# Side-chain replacements in a nanobody against a colicin/pyocin immunity protein

The target is a colicin immunity protein/pyocin immunity protein from Betaproteobacteria.

Target sequence: MNYLTYEAYLDEVTTLLTELYDLDDDAAIKLVMDAQEAEYFSPHDDHEEMRTLERAKEDAVALYQAKQNRNQTQHKQQLRVKGKKRT

Starting nanobody, numbered sequentially rather than by an antibody scheme: DVQLQASGGGSVQAGGSLRLSCVASQNISDLYILGWYRQVPGSQRERVALIYDDEPFYAGSVEGRFTISRDNAKNSIYLQMNNLKPEDSAVYYCRARYDNAYWGQGTQVTVSS

The predicted pose of the binder on its target:
Amino acid sequence: MNYLTYEAYLDEVTTLLTELYDLDDDAAIKLVMDAQEAEYFSPHDDHEEMRTLERAKEDAVALYQAKQNRNQTQHKQQLRVKGKKRT
Amino acid sequence: DVQLQASGGGSVQAGGSLRLSCVASQNISDLYILGWYRQVPGSQRERVALIYDDEPFYAGSVEGRFTISRDNAKNSIYLQMNNLKPEDSAVYYCRARYDNAYWGQGTQVTVSS
């Protein structure tokens, strides 16, 4: 079984974010870089068997979900103060 | 290499419906990202609708109007396009991506006012 290199793995997660969601390249890159700085990908760096295309999809979905959860919390707070806008 | 054959394009009036089909030359595992992109002259191809491990993903501009589906037994994906608008007019391309991306030939969709 061929595992991605660490760099190719991060590139694949970034690519998936732009393919699956309405994110531009800069937003996807930032999301992946922030996750890397937070040590999210350290196990993937240490263990080549974790660097598969299937896991890259799981990570892309998880990172996007985490981003939406943070935005949703802030958005709900703004709507409560200033009135609701359509989501 | 995966070969893809798209069909189902045509001309319809605004508000109408079309169904695009894309047949793959071989079985496509659930790990492939399958779907549709579209392009108008002078613009880049834009994402329309994708399906990955049976989960659909839509561009905001088509969500609620378009539905992507997959039939593994026929090695096919489909795009049901409802409530079509003139801005949906484009050449539609099907695509399959695992490590590499494979593209079908385009099928023209033209929506008249």
């Amino acid at each position: 079984m061929n595992y991605l290199t660490y760099e190719a793995y991060l590139d694949e997660v970034t690519t998936l974010l732009t393919e699956l969601y309405d994110l531009d390249d800069d937003a996807a890159i930032k999301l992946v870089m922030d996750a890397q700085e937070a040590e999210y990908f350290s196990p993937h760096d240490d263990h080549e068997e974790m660097r598969t295309l299937e896991r890259a999809k799981e990570d892309a979905v998880a990172l996007y979900q985490a981003k939406q959860n943070r935005n949703q919390t802030q958005h709900k707070q703004q709507l409560r103060v200033k009135g609701k806008k359509r989501t | 290499d995966v070969q893809l054959q798209a069909s189902g394009g045509g001309s319809v009036q605004a508000g109408g419906s079309l169904r695009l089909s894309c047949v793959a030359s071989q079985n496509i595992s659930d790990l492939y990202i399958l779907g549709w992109y579209r392009q108008v002259p002078g613009s880049q191809r834009e994402r329309v609708a994708l399906i990955y491990d049976d989960e659909p993903f839509y561009a905001g501009s088509v969500e609620g109007r378009f539905t992507i589906s997959r039939d593994n037994a026929k090695n096919s994906i489909y795009l049901q396009m409802n409530n079509l608008k003139p801005e949906d007019s484009a050449v539609y391309y099907c695509r399959a991506r695992y490590d590499n991306a494979y593209w079908g030939q385009g099928t023209q969709v033209t929506v008249s006012s």

All structures and binding effects described here are computed predictions, not experimental findings.

## L31F/Y52S

The predicted effect of L31F/Y52S is that binding gets stronger. In CDR1, L31 rests against target E54, whereas F31 finds no lasting partner. In CDR2, Y52 only packs against target K57, while the smaller S52 adds hydrogen bonds to it, including through the backbone. Binder Y32 also settles against target L16 and L53, although binder R97 stops packing on target E19. Serine may permit a closer fit, but neither replacement is tested alone. This mutant becomes the running best.

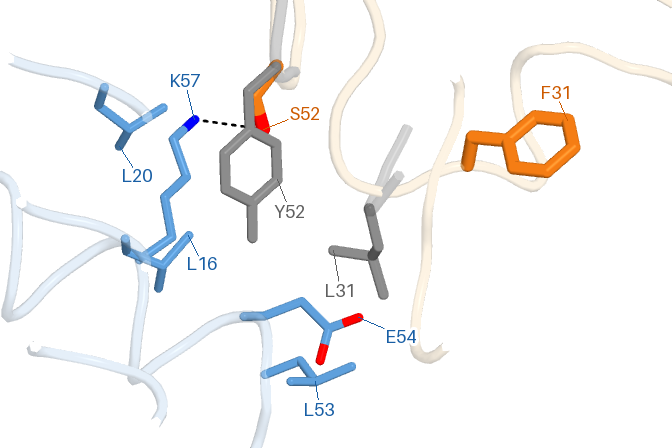
L31F and Y52S near target L16, L53, E54 and K57, with old side chains gray, new ones orange and target residues blue. Dashes in these pictures mark polar contacts in a single prediction; the text counts only contacts that most of the models share.

## L50R

The L50R mutant is expected to bind the target far worse. L50, in CDR2, lies against target E19, and with arginine there the complex cannot be modelled reliably. A positive charge might seem to suit glutamate, but binder R95 already pairs with it, and another long cation may crowd the site. The running best keeps L50.

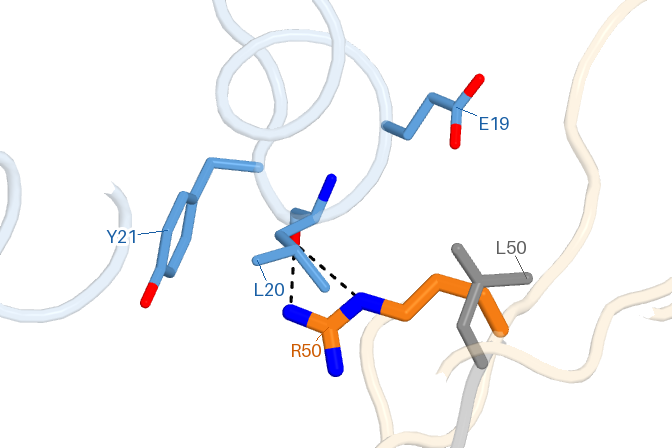
L50R beside target E19, L20 and Y21.

## F57E/R95N

Applied to the running best, F57E/R95N is predicted to be highly detrimental to binding. Binder F57, in CDR2, covers target L20, Y21, K57 and V61, and R95, in CDR3, forms a salt bridge with target E19. The mutant has no trustworthy pose. Placing a charge on a largely nonpolar patch and removing an ion pair could each be costly, and both replacements are discarded.

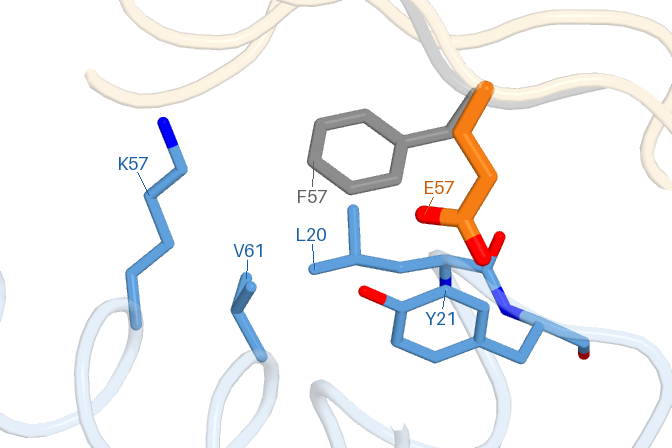
F57E overlaid on the earlier pose, with target L20, Y21, K57 and V61.

## D99G

Once D99G is introduced, the modelled interaction persists essentially unaltered. D99, in CDR3, only grazes target L53, and glycine makes no stable contact. Binder I33 gains packing on target L16, while binder Y98 loses a hydrogen bond to target E54. The aspartate appears to contribute little, and the running best is unchanged.

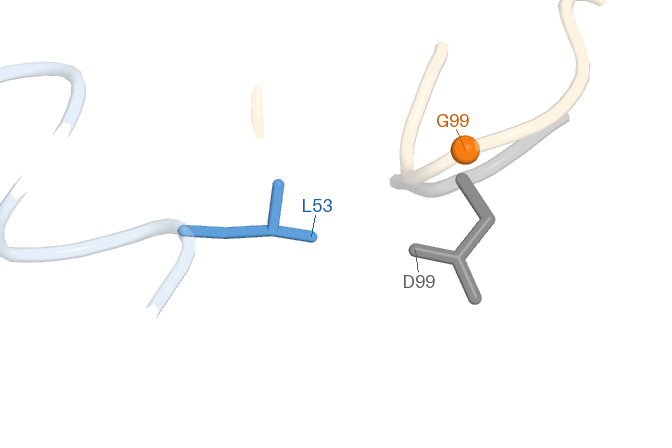
D99G near target L53.

## L50M/R95D

The combined CDR2 and CDR3 replacement L50M/R95D greatly weakens predicted binding. Binder L50 and R95 both meet target E19, through packing and a salt bridge respectively, and the mutant cannot be placed with confidence. Aspartate would plausibly repel the glutamate that arginine attracts, although the part played by methionine is unresolved. Neither is retained.

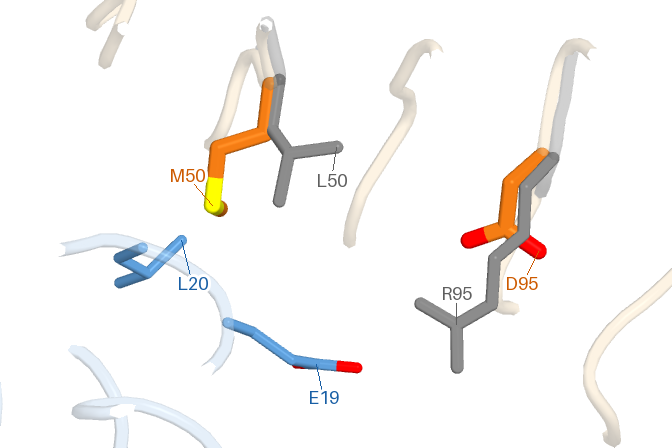
L50M and R95D overlaid on the earlier pose, with target E19 and L20.

## S52R

Predicted affinity after S52R is sharply reduced. Binder S52 packs and hydrogen-bonds with target K57, whereas the arginine mutant yields no dependable complex. A long, positive side chain is presumably hard to accommodate so close to a lysine. Serine stays.

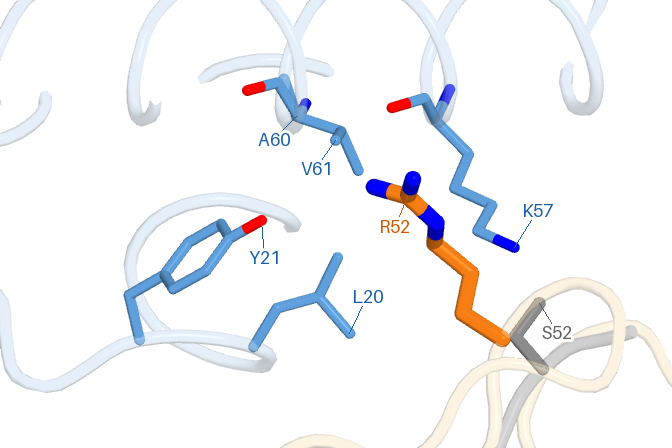
S52R overlaid on the earlier pose, with target L20, Y21, K57, A60 and V61.

## S52N/Y98P

The predicted effect of S52N/Y98P is that binding gets much weaker. The mutant gives up the serine that bonds to target K57 and the CDR3 tyrosine that touches target L53 and E54, and its pose is uncertain. Asparagine may be too large for its site, or proline may distort the loop. The pair is rejected.

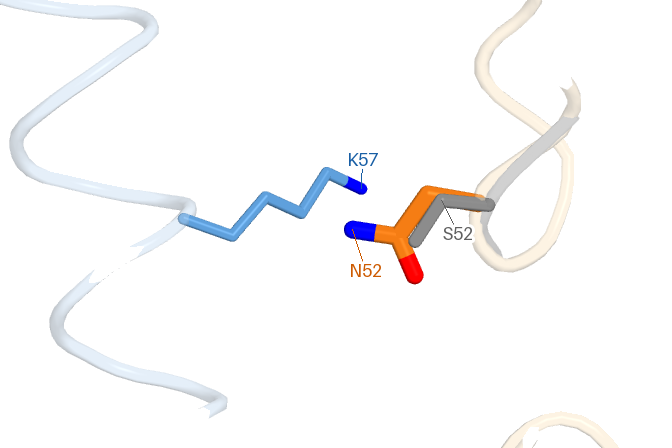
S52N overlaid on the earlier pose, with target K57.

## Y32L

The Y32L mutant is expected to bind the target better. In CDR1, Y32 packs against target L16, L53 and K57 and hydrogen-bonds to the backbone of the latter two. Leucine forgoes these bonds and lies along target L53, E54 and K57. Binder I33 now reaches target E19 and binder L50 reaches target L20, though binder R47 no longer packs on E19. A compact nonpolar side chain may let the surrounding surface seat better. Y32L joins L31F/Y52S in the running best.

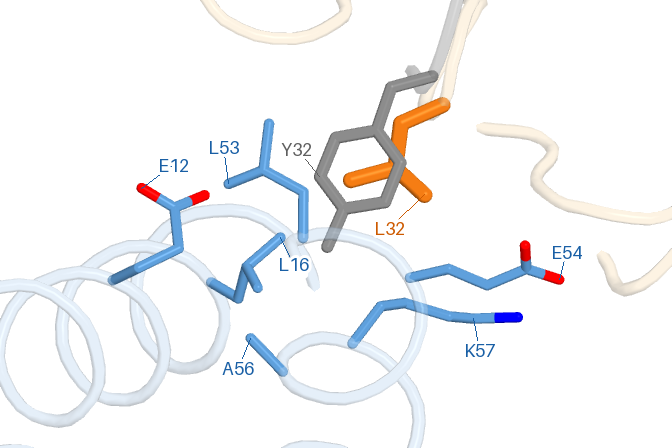
Y32L among target E12, L16, L53, E54, A56 and K57.

## D53Y/A59K

In this binder, D53Y/A59K is predicted to be severely detrimental to binding. Within CDR2, D53 forms a salt bridge with target K57, which tyrosine trades for packing and a hydrogen bond with target E54. K59, like the alanine before it, scarcely reaches target D22. Framework residue R47 also loses its backbone bond to target L20 and its packing on target Y21. The lost charge pair is a plausible cause but is not isolated, and both replacements are dropped.

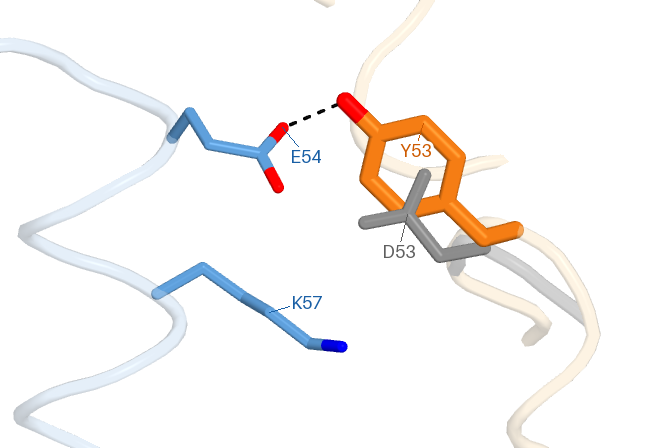
D53Y beside target E54 and K57.

## F57I/R97I

Once F57I/R97I is introduced, the predicted interaction weakens drastically. Isoleucine replaces both the binder's aromatic ring over target L20, Y21, K57 and V61 and the CDR3 arginine that bridges target E12 and E19. No credible pose emerges. Isoleucine offers neither the ring's breadth nor the arginine's charge, so either loss could matter. The running best stands.

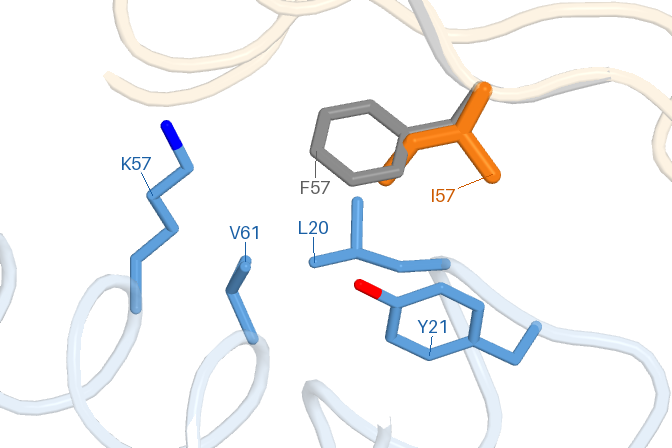
F57I overlaid on the earlier pose, with target L20, Y21, K57 and V61.

## L32F/R97P

The CDR1 and CDR3 replacement L32F/R97P strongly impairs modelled binding, and the binder's placement becomes unreliable. Phenylalanine restores bulk where L32 fits against target L53, E54 and K57, while proline cannot form the salt bridges of R97 to target E12 and E19. Since an aromatic tyrosine at binder position 32 is compatible with a complex, proline is the likelier, though unproven, cause. Neither is carried forward.

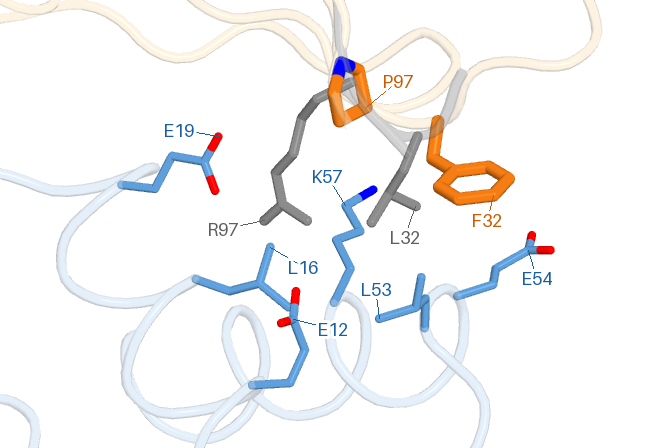
L32F and R97P overlaid on the earlier pose, with target E12, L16, E19, L53, E54 and K57.

## F57W

Expected affinity after F57W is greatly reduced. Tryptophan keeps the phenylalanine's contacts with target L20 and Y21 but loses those with target K57 and V61. Binder R47 also lets go of target Y21, and binder I33 shifts from target E19 to L16. The larger ring seems to fit poorly and disturb its neighbours, so F57 remains.

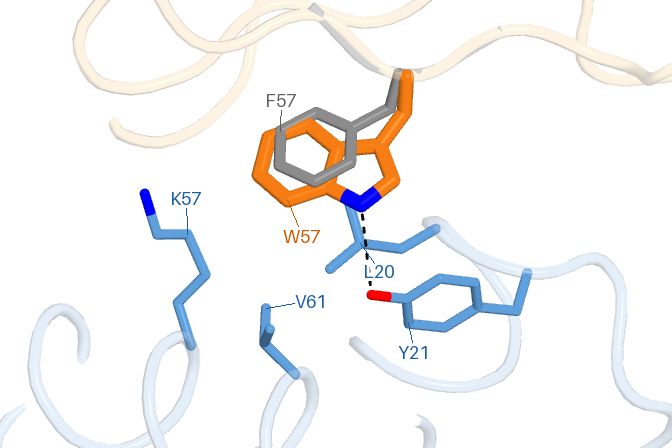
F57W with target L20, Y21, K57 and V61, the old binder overlaid on the new pose.

## A59Y

The computed effect of A59Y is that binding gets weaker. Binder A59 merely brushes target D22, whereas tyrosine packs on target L20 and hydrogen-bonds to its backbone. Binder R47 loses exactly these interactions, suggesting that tyrosine displaces an existing partner. New packing on target L16 and E19 evidently does not compensate, and alanine is kept.

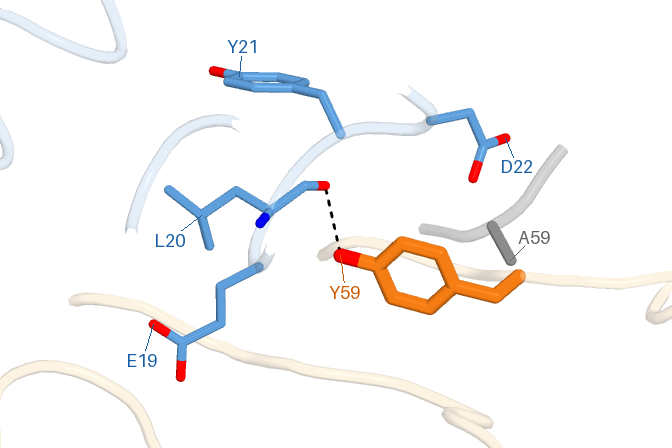
A59Y near target E19, L20, Y21 and D22.

## Y98T

The Y98T mutant is expected to bind about as well as the running best. Binder Y98 packs on target L53, which threonine hardly reaches, and other contacts hold. The ring therefore appears dispensable, but without a gain the replacement is not adopted.

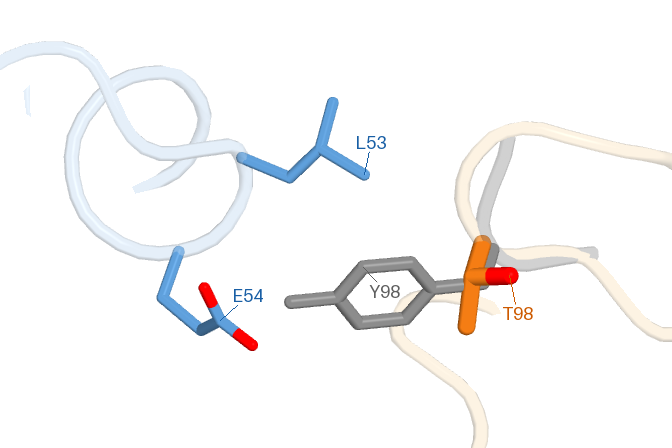
Y98T near target L53 and E54.

## S52Y/Y98R

Applied to the running best, S52Y/Y98R is predicted to harm binding substantially. The restored tyrosine packs on target L16 and K57 and bonds to the backbone of target L53, but lacks serine's hydrogen bonds to K57. R98 has little contact with target L53. Binder L32 loses target E54 and K57, and binder L50 loses target L20. Crowding at binder position 52 would explain this, although R98 may contribute. The mutant is set aside.

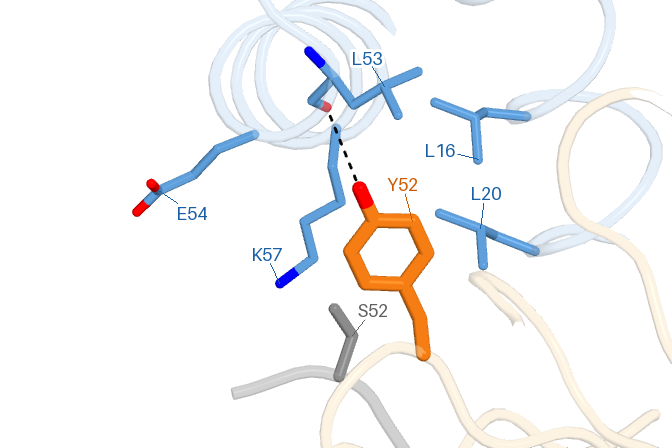
S52Y among target L16, L20, L53, E54 and K57.

## S52T/Y98V

Once S52T/Y98V is introduced, the modelled interaction weakens greatly. T52 still touches target K57 but forms no hydrogen bond to it, and V98 only skims target L53. Binder E55 and F57 also lose their hold on target K57. Given the tolerance for the similarly shaped T98, suspicion falls on the added methyl group at binder position 52, though it is not tested alone. The running best is retained.

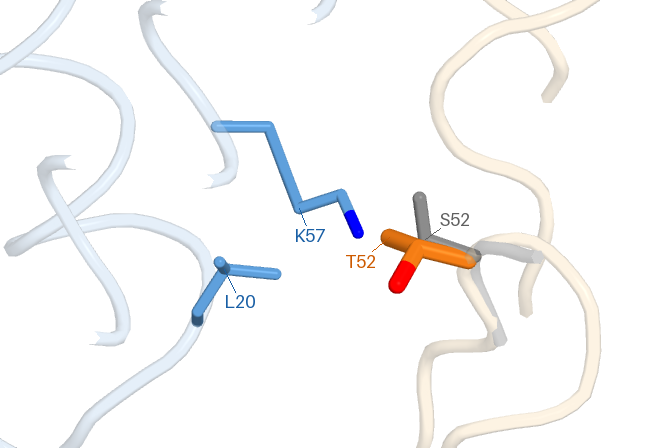
S52T beside target L20 and K57.

## What the target wants from a binder

The best design overall is L31F/Y32L/Y52S, predicted to bind far better than the starting nanobody and modelled with a confident interface.

Final sequence: DVQLQASGGGSVQAGGSLRLSCVASQNISDFLILGWYRQVPGSQRERVALISDDEPFYAGSVEGRFTISRDNAKNSIYLQMNNLKPEDSAVYYCRARYDNAYWGQGTQVTVSS

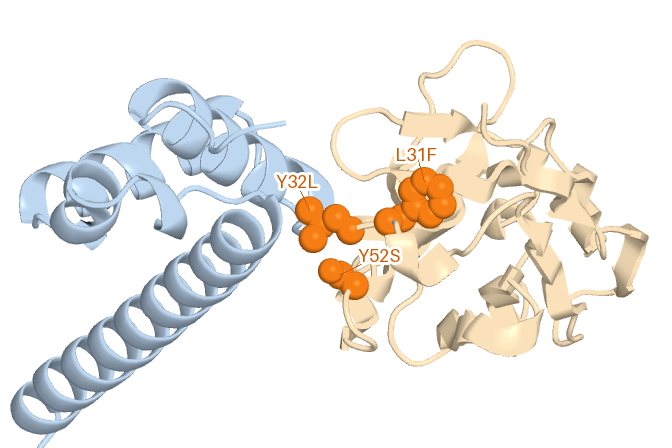
The final complex, with the target pale blue, the binder pale orange and side chains that differ from the start shown as orange spheres.

The predictions favor complementary charges at the interface. Binder R95 and R97 engage target E19, with R97 also reaching E12. Binder R47 pairs with target D22 and bonds to the backbone of target E19 to Y21, while the backbone of binder G60 also holds D22. Binder D53 and E55 answer target K57. Every mutant lacking R95, R97 or D53 is predicted to bind far worse, although each carries a second replacement.

Around these charges, the models favor closely fitted side chains: serine at binder position 52 against target K57, leucine at 32 along target L53 to K57, leucine at 50 over target E19 and L20, and phenylalanine at 57 across target L20, Y21, K57 and V61. Binder positions 98 and 99 tolerate threonine and glycine respectively, and any benefit of F31 remains unestablished. The predictions argue against enlarging binder residues 52, 57 or 59, placing arginine at 50, or accepting a new contact that costs R47 its grip on the target backbone.